Client: The target has a single tryptophan, on a helix among arginines at the edge of the binding site. It belongs to a cation diffusion facilitator family protein from Gammaproteobacteria, and the binder is a nanobody.

The target sequence is: MLAFTAFLLARETKGLLIGEPAHAHVTDSLLRIAASDPDVRAANGVFTMQMGPNQVVAALSAEFEDSRTTPQIEACVGRIEAAAKQQHPELTALFIKPQTPETWRAQRAQIESGAKTE

The starting nanobody is: QVQLVESGGGLVQPGGSLRLSCAASGSTFRVVLSGWYRQAPGKQRELVAHITSDGSIEYADSVKGRFTISRDNAKNTVYLQMNSLKPEDTAVYYCNEQEEEGDDDGGGIPRIEASWGQGTQVTVSS

This is the structural model for those sequences.
């Protein structure tokens, strides 16, 4: 019983400490899905977090094409979310943030600095 | 800045063939995906075929066995050979290229920029 319990704890702890590599297939796919939508100018990046076995939460930073209306952006987000969840059933939630690349870079750097400190 | 220009569209009879070309000009460093999409009137834009930089290819089920995507890296050009054309292939065909922006900017997941051409009309009609 101890070895099985230790295995489960190690698995859950590893999920909380995962940077990018364990979710690479999800993050690469999310970037591609977003960049394949005609209303998306760029996919800046993705953060992922393992919430449990087969339960992933992701945040996607995206730039939308200029001159899009709010309903157009909402429809675009809905298409990306639907495609992402269809391809990745483990993805329990996907948040899509309209964001400039400069703000994304600053936010990414802050998150990486915090992950290195306890 | 990348500019994409599609060519090769036109009017063709059912069973005919066309070859679409998408020429990229400007900086095309770090292209990770090139693809063709199409949009018929009143429909959403849909994938036809794409090719990744590592050589992986995907086709829509409706075009498998009839269409072939290829890329000439020396000419920065992506081709779509369309054979056995059907009236339901009638649409505006758009070229898409996805490029990674710089590895050193803010982390391990590179930013992906999307570029689209203005489209080329393909009409399959008797």
């Amino acid at each position: 019983m101890l070895a099985f319990t230790a295995f489960l704890l190690a698995r859950e702890t590893k999920g909380l400490l995962i940077g990018e590599p364990a979710h690479a297939h999800v993050t690469d796919s999310l970037l591609r899905i977003a960049a394949s939508d005609p209303d998306v100018r760029a996919a800046n990046g993705v953060f992922t977090m393992q919430m449990g076995p087969n339960q992933v939460v992701a945040a996607l930073s995206a730039e939308f094409e200029d001159s899009r209306t709010t309903p157009q952006i909402e429809a675009c987000v809905g298409r990306i979310e639907a495609a992402a969840k269809q391809q990745h059933p483990e993805l329990t939630a996907l948040f899509i943030k309209p964001q400039t690349p400069e703000t994304w870079r600053a936010q990414r750097a802050q998150i990486e600095s915090g992950a290195k400190t306890e | 800045q990348v500019q994409l220009v599609e060519s090769g569209g036109g009017l063709v009879q059912p069973g005919g063939s066309l070859r679409l070309s998408c020429a990229a000009s400007g900086s095309t460093f770090r292209v990770v995906l090139s693809g063709w999409y199409r949009q018929a009137p009143g429909k959403q834009r849909e994938l036809v075929a794409h090719i990744t930089s590592d050589g992986s290819i995907e086709y829509a089920d409706s075009v498998k066995g009839r269409f072939t995507i290829s890329r000439d890296n020396a000419k920065n050009t992506v081709y779509l050979q369309m054979n056995s054309l059907k009236p339901e292939d009638t649409a505006v065909y758009y070229c898409n290229e996805q490029e990674e922006e710089g590895d050193d900017d803010g982390g391990g997941i590179p930013r992906i920029e999307a570029s689209w051409g203005q489209g080329t009309q393909v009409t399959v009609s008797s």

Consultant: All structures and outcomes here are computed, not measured. Numbering runs sequentially along each chain, without an antibody scheme. Every swap is made in the incumbent, the best nanobody so far.

At the start, the binder's CDR3 lies along a target strand, with Ile112 and Ala114 making backbone hydrogen bonds to target Ala43 and Arg41. Binder framework residues Tyr37, Arg45 and Trp116 cover target Ser36 and Pro38.

Client: The first trial is Val32Ile in CDR1, where the valine has no steady target contact. Which version binds more strongly?

Consultant: The incumbent, by prediction. Isoleucine makes no steady contact either, so the contacts leave the loss unexplained.

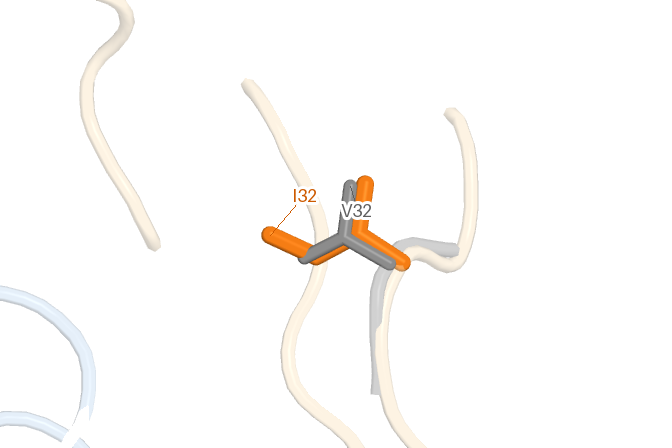
Val32Ile has no target residue close enough to draw; close-ups show old side chains in gray, new ones in orange and target residues in blue. In every panel, a dashed line is a polar contact in that particular model; the text goes by what most predictions agree on, which may be fewer bonds.

Client: Take Asn96His with Glu113Arg in CDR3. The asparagine grazes target Ala35, and the glutamate grazes target Arg41 and Ala42. Which way does binding move?

Consultant: Upward in the model, so both swaps are kept. The new residues still only skim the target, but binder Gln98 now rests against target Arg32 and hydrogen-bonds to its backbone. Removing an acid from an arginine-rich site might seem costly, yet the pair may help indirectly by settling the loop. Neither swap can be credited alone.

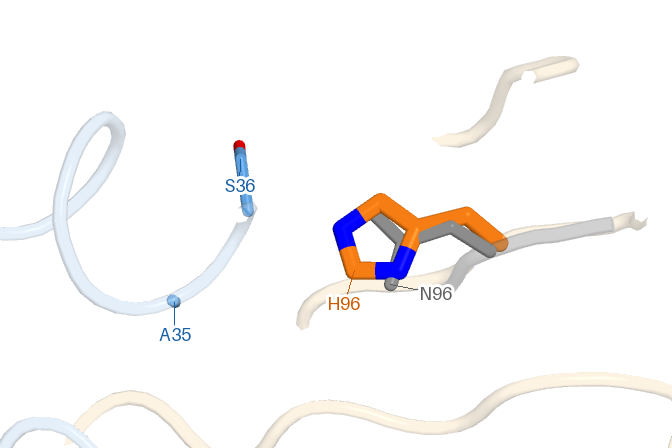
Asn96His is shown with target Ala35 and Ser36.

Client: CDR3's Ile109 sits against target Thr27. Does Ile109Thr improve binding?

Consultant: Yes, predicted binding improves, and this becomes the incumbent. Threonine keeps that contact and adds a hydrogen bond to the backbone of target Val46, while binder Pro110 settles onto target Leu31. The hydroxyl probably anchors the loop to the strand.

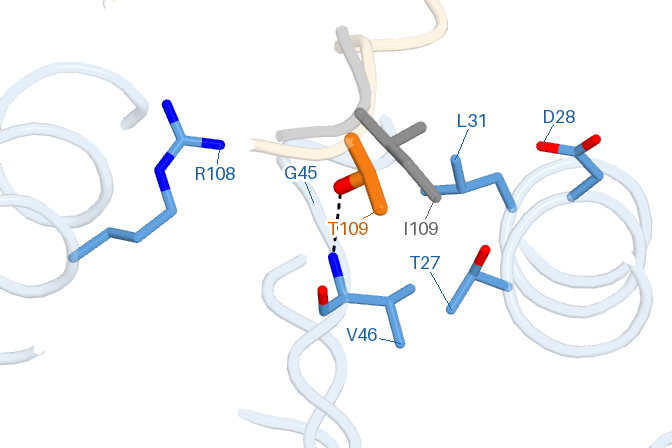
Ile109Thr is shown with target Thr27, Leu31 and Val46.

Client: Now Gly108Thr with Ala114Tyr. The glycine brushes target Arg108 and Glu112, and the alanine lies on target Ala35 while pairing with Arg41. Is affinity gained or lost?

Consultant: Predicted affinity falls sharply. No reliable bound arrangement emerges, so there are no new contacts to interpret. Tyrosine may crowd the alanine's space, or the loop may need glycine's flexibility.

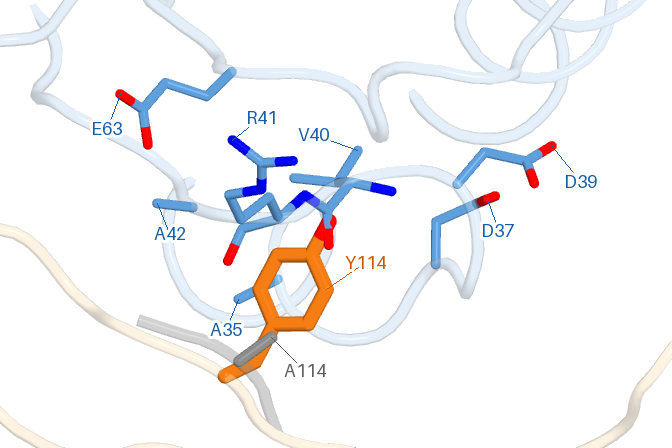
Ala114Tyr, with the variant laid onto the earlier design's pose, is shown near target Ala35, Val40 and Arg41.

Client: How does Thr109Tyr with Ala114Thr rank? The old residues hydrogen-bond to the backbones of target Val46 and Arg41, respectively.

Consultant: The incumbent is predicted to bind far more strongly. Tyr109 touches target Ile18 and Thr27 but lacks the Val46 bond. Thr114 keeps its backbone pairing, yet leans on target Arg41 instead of Ala35, and binder Pro110 leaves target Leu31. Either lost anchor could contribute.

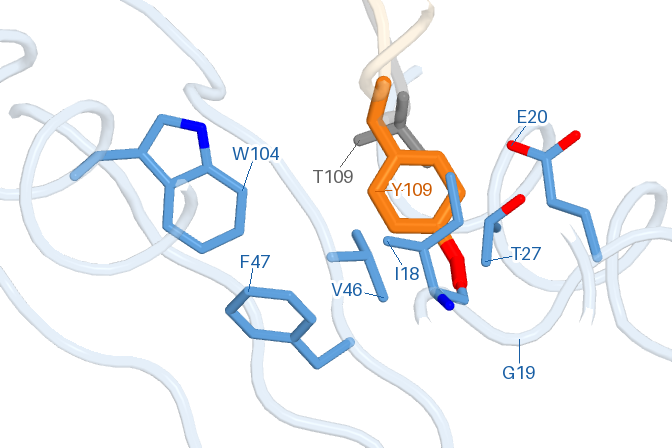
Thr109Tyr is shown with target Ile18, Thr27 and Val46.

Client: CDR3's Asp103 only brushes target Arg108. Where does Asp103Glu take binding?

Consultant: Predicted binding stays put, and so does the incumbent. The longer acid finds no steady partner, so there seems to be little gained or given up.

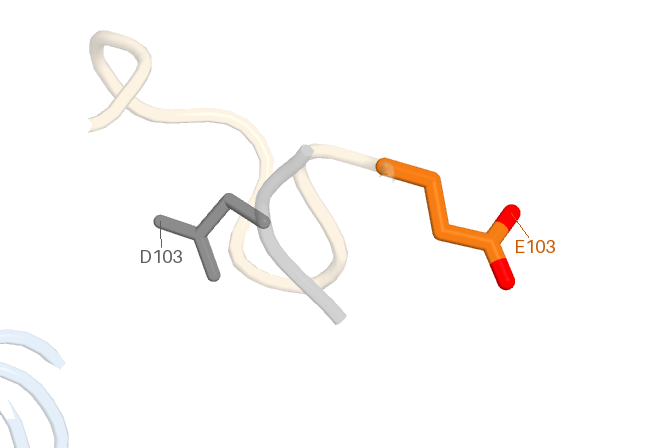
Asp103Glu, with the old binder laid onto the new pose, has no target residue close enough to draw.

Client: Is binding better with Ala114Arg alone, replacing the alanine that contacts target Ala35 and pairs with Arg41?

Consultant: No, modelled binding declines. Arginine touches both residues, hydrogen-bonds to the backbones of target Pro38 and Val40, and forms a salt bridge with target Glu65. However, the backbone pairing with Arg41 disappears. Alanine probably lets the chains sit closely, a fit that extra side-chain contacts do not replace.

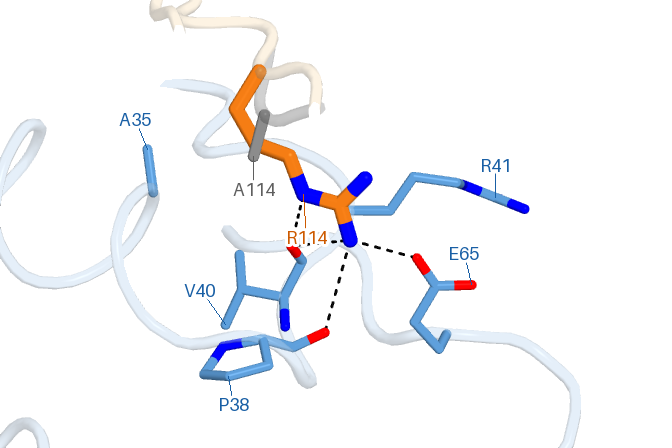
Ala114Arg is shown with target Ala35, Pro38, Val40, Arg41 and Glu65.

Client: In CDR1, Leu33 rests on target Arg32. Does Leu33Asp gain or lose affinity?

Consultant: It loses predicted affinity. Aspartate forms no salt bridge or other steady contact, and binder Pro110 comes off target Leu31. Arginine has a greasy stem as well as a charged tip, and leucine likely suits that stem.

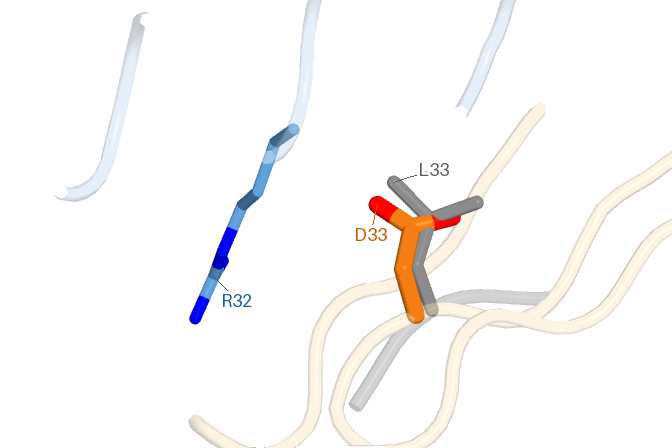
Leu33Asp is shown with target Arg32.

Client: CDR3's Asp105 forms a salt bridge with target Arg108. How does Asp105Ser compare?

Consultant: The two look equivalent in the predictions, so aspartate stays. Serine has no steady contact. The bridge may be worth little because water competes well for exposed charges.

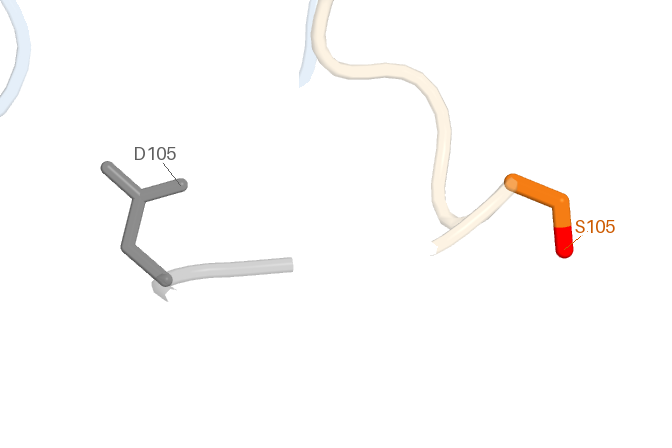
Asp105Ser, with the old binder laid onto the new pose, has no target residue close enough to draw.

Client: What about Asp103Thr with Pro110Asn? The aspartate grazes target Arg108, and the proline lies against target Leu31.

Consultant: Computed binding moves neither way, and the incumbent stands. Thr103 has no steady contact, while Asn110 skims target Leu31, Ala43 and Asn44. The proline's packing appears dispensable, unless the swaps offset each other.

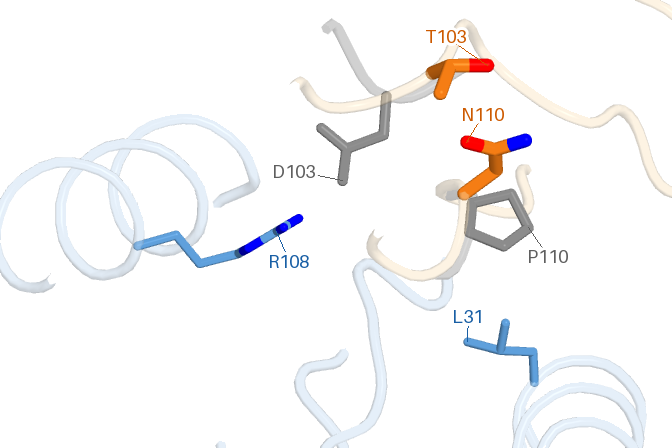
Pro110Asn and Asp103Thr are shown with target Leu31 and Arg108.

Client: Consider Gln98Arg with Pro110Ser. The glutamine touches target Arg32 and Ala35, hydrogen-bonding to the Arg32 backbone and to Ser36, and the proline covers target Leu31. Does binding improve?

Consultant: No, a large decline is predicted. Arg98 keeps only the Ala35 contact, and Ser110 grazes target Leu31 and Asn44. Binder Leu33 and Thr109 lose their packing, and binder Tyr37 loses its bond to target Ser36. Since position 110 tolerates asparagine in the previous pair, I suspect the loss of glutamine, though this trial cannot isolate it.

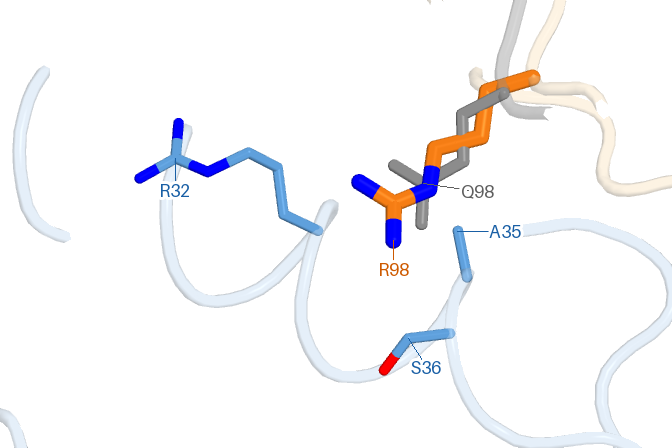
Gln98Arg is shown with target Arg32, Ala35 and Ser36.

Client: Next is Thr52Glu with Ile112Val. The CDR2 threonine brushes target Arg32, while the isoleucine sits on target Leu31 and Ala35 and pairs with Ala43. Any gain or loss?

Consultant: Neither is predicted, so the pair is not kept. Glu52 remains a glancing contact, and Val112 preserves all of isoleucine's interactions. A slightly smaller branched hydrophobe seems sufficient.

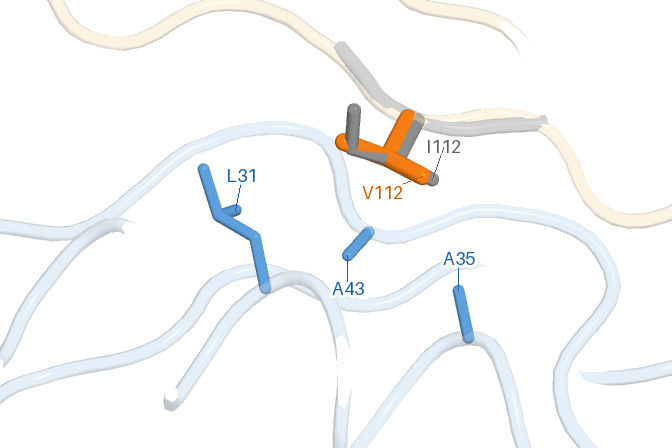
Ile112Val is shown with target Leu31, Ala35 and Ala43.

Client: CDR3's Arg111 hydrogen-bonds to target Asn44, lies against Asn44 and Pro101, and forms a salt bridge with Glu63, although target Arg105 is close. Which is stronger, the incumbent or Arg111Ser?

Consultant: The model favors the incumbent. Serine touches Asn44 and bonds to its backbone, but reaches neither Glu63 nor Pro101. Binder Thr109 and Pro110 also lose their holds on target Val46 and Leu31. Arginine's reach and charge apparently outweigh the nearby repulsion.

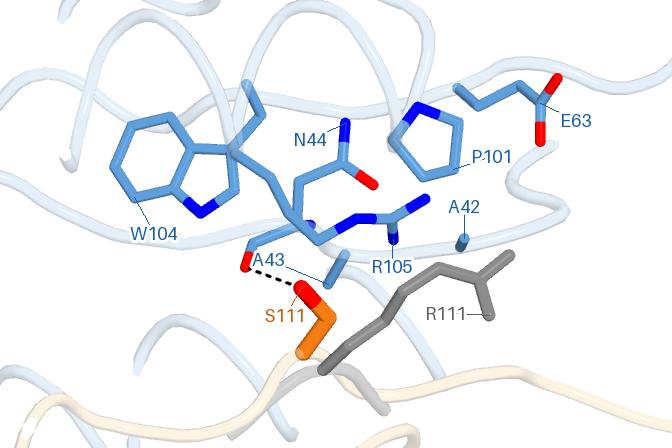
Arg111Ser is shown with target Asn44, Glu63, Pro101 and Arg105.

Client: And in which direction does Arg111His, replacing that same arginine, move binding?

Consultant: Downward, by prediction. Histidine hydrogen-bonds to target Asn44 and lies against Ala42, Asn44 and Pro101. Like serine, it lacks the Glu63 salt bridge, which points to that bridge as the likely missing piece.

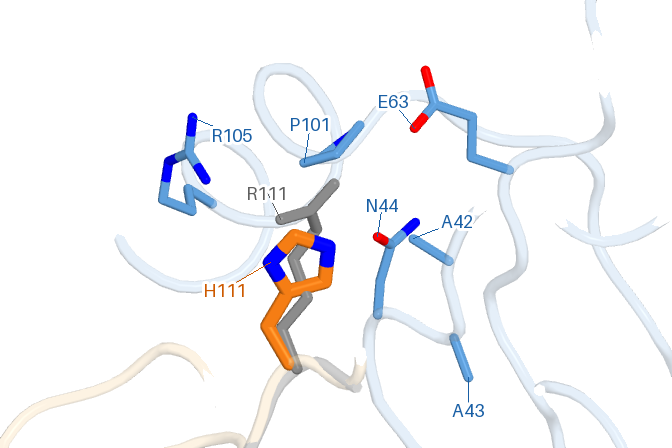
Arg111His is shown with target Ala42, Asn44, Glu63 and Pro101.

Client: Does Pro110Ile with Ile112Thr improve binding? Both old residues contact target Leu31, and the isoleucine also meets Ala35 and Ala43.

Consultant: No, computed binding declines. Thr112 keeps Ala35 and the Ala43 pairing, but neither new residue covers Leu31. Binder Arg111 picks up target Ala42, while binder Thr109 loses target Thr27 and Val46. Polar threonine may suit this greasy patch poorly, though Ile110 could also be shifting the loop.

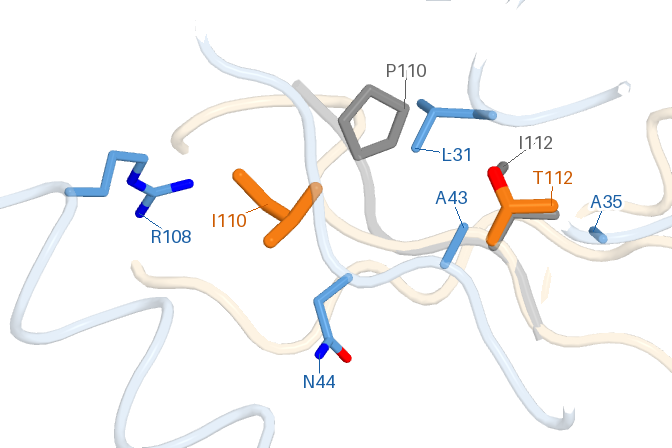
Ile112Thr and Pro110Ile are shown with target Leu31, Ala35, Ala43 and Asn44.

Client: Does Asp103Trp gain or lose affinity, given that the aspartate only grazes target Arg108?

Consultant: It gains predicted affinity and becomes the incumbent. The indole nestles against target Asn44, Pro101, Trp104, Arg105 and Arg108. Binder Asp104 gains a salt bridge with target Arg105, and binder Arg111 is no longer close to that like charge, although binder Pro110 leaves target Leu31. A broad ring suits proline, tryptophan and arginine surfaces, and probably fills space that aspartate, glutamate and threonine leave empty.

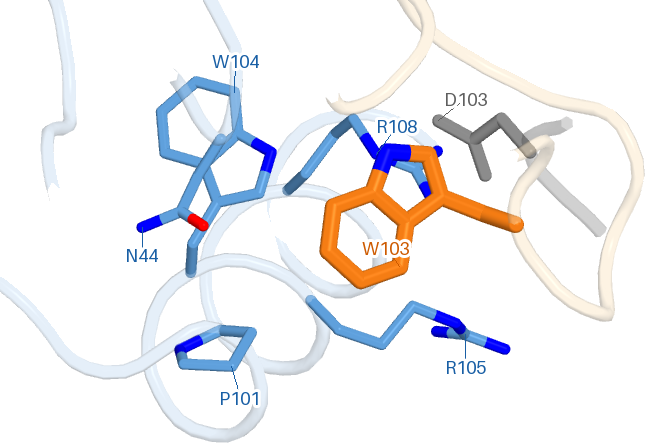
Asp103Trp is shown with target Asn44, Pro101, Trp104, Arg105 and Arg108.

Client: How does Gln98Glu with Thr109Met rank? The glutamine hydrogen-bonds to target Ser36 and the Arg32 backbone, and the threonine to the target Val46 backbone.

Consultant: The incumbent is predicted to be stronger. Glu98 touches target Ala35 and forms a salt bridge with Arg32, but loses both hydrogen bonds. Met109 only skims the surface and cannot bond to Val46. Binder Leu33 and Tyr37 also lose their Arg32 contact and Ser36 bond. The new bridge seems poor compensation, though the blame cannot be divided between the swaps.

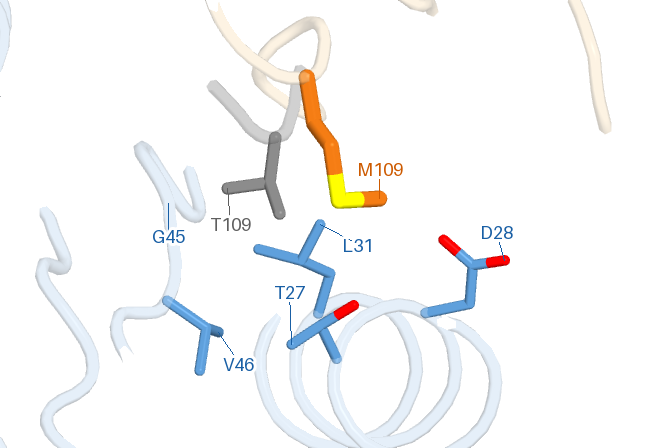
Thr109Met is shown with target Thr27, Leu31 and Val46.

Client: Which design is best overall?

Consultant: The one carrying Asn96His, Glu113Arg, Ile109Thr and Asp103Trp. Its modelled interface is confident, and it is predicted to bind far better than the start.

Its sequence is: QVQLVESGGGLVQPGGSLRLSCAASGSTFRVVLSGWYRQAPGKQRELVAHITSDGSIEYADSVKGRFTISRDNAKNTVYLQMNSLKPEDTAVYYCHEQEEEGWDDGGGTPRIRASWGQGTQVTVSS

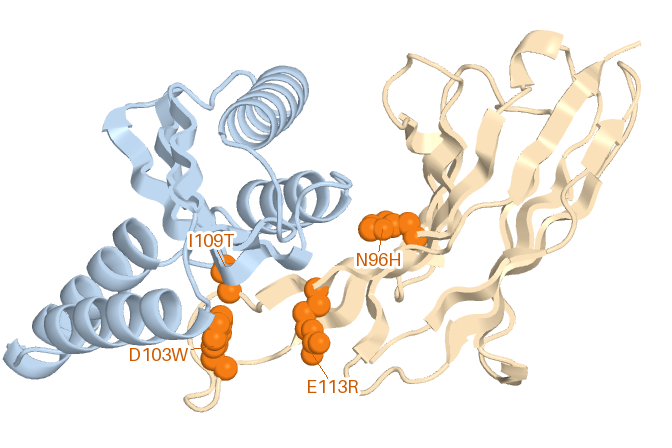
The final complex shows the target in pale blue, the binder in pale orange and the side chains that differ from the start as orange spheres.

Client: So what does this target want from a binder?

Consultant: The predictions favor a CDR3 paired closely with the target's strand. That means alanine at binder position 114, a branched hydrophobe at 112 over target Leu31 and Ala35, arginine at 111 reaching target Glu63, and threonine at 109 bonding to the target Val46 backbone. They also favor tryptophan at binder position 103, against target Pro101, Trp104 and the neighboring arginines.

Along the helix bearing target Arg32 and Ser36, they favor keeping binder Leu33, Gln98 and Tyr37, with His96 and Arg113 supported only as a pair. Binder positions 52, 105 and 110 look more forgiving.

They argue against bulk at 114, an acid at 33 and losing arginine at 111. Less certainly, they disfavor charge at 98, large residues at 109 and a polar one at 112. Despite the site's many arginines, they favor close packing and backbone hydrogen bonds over simply adding acids.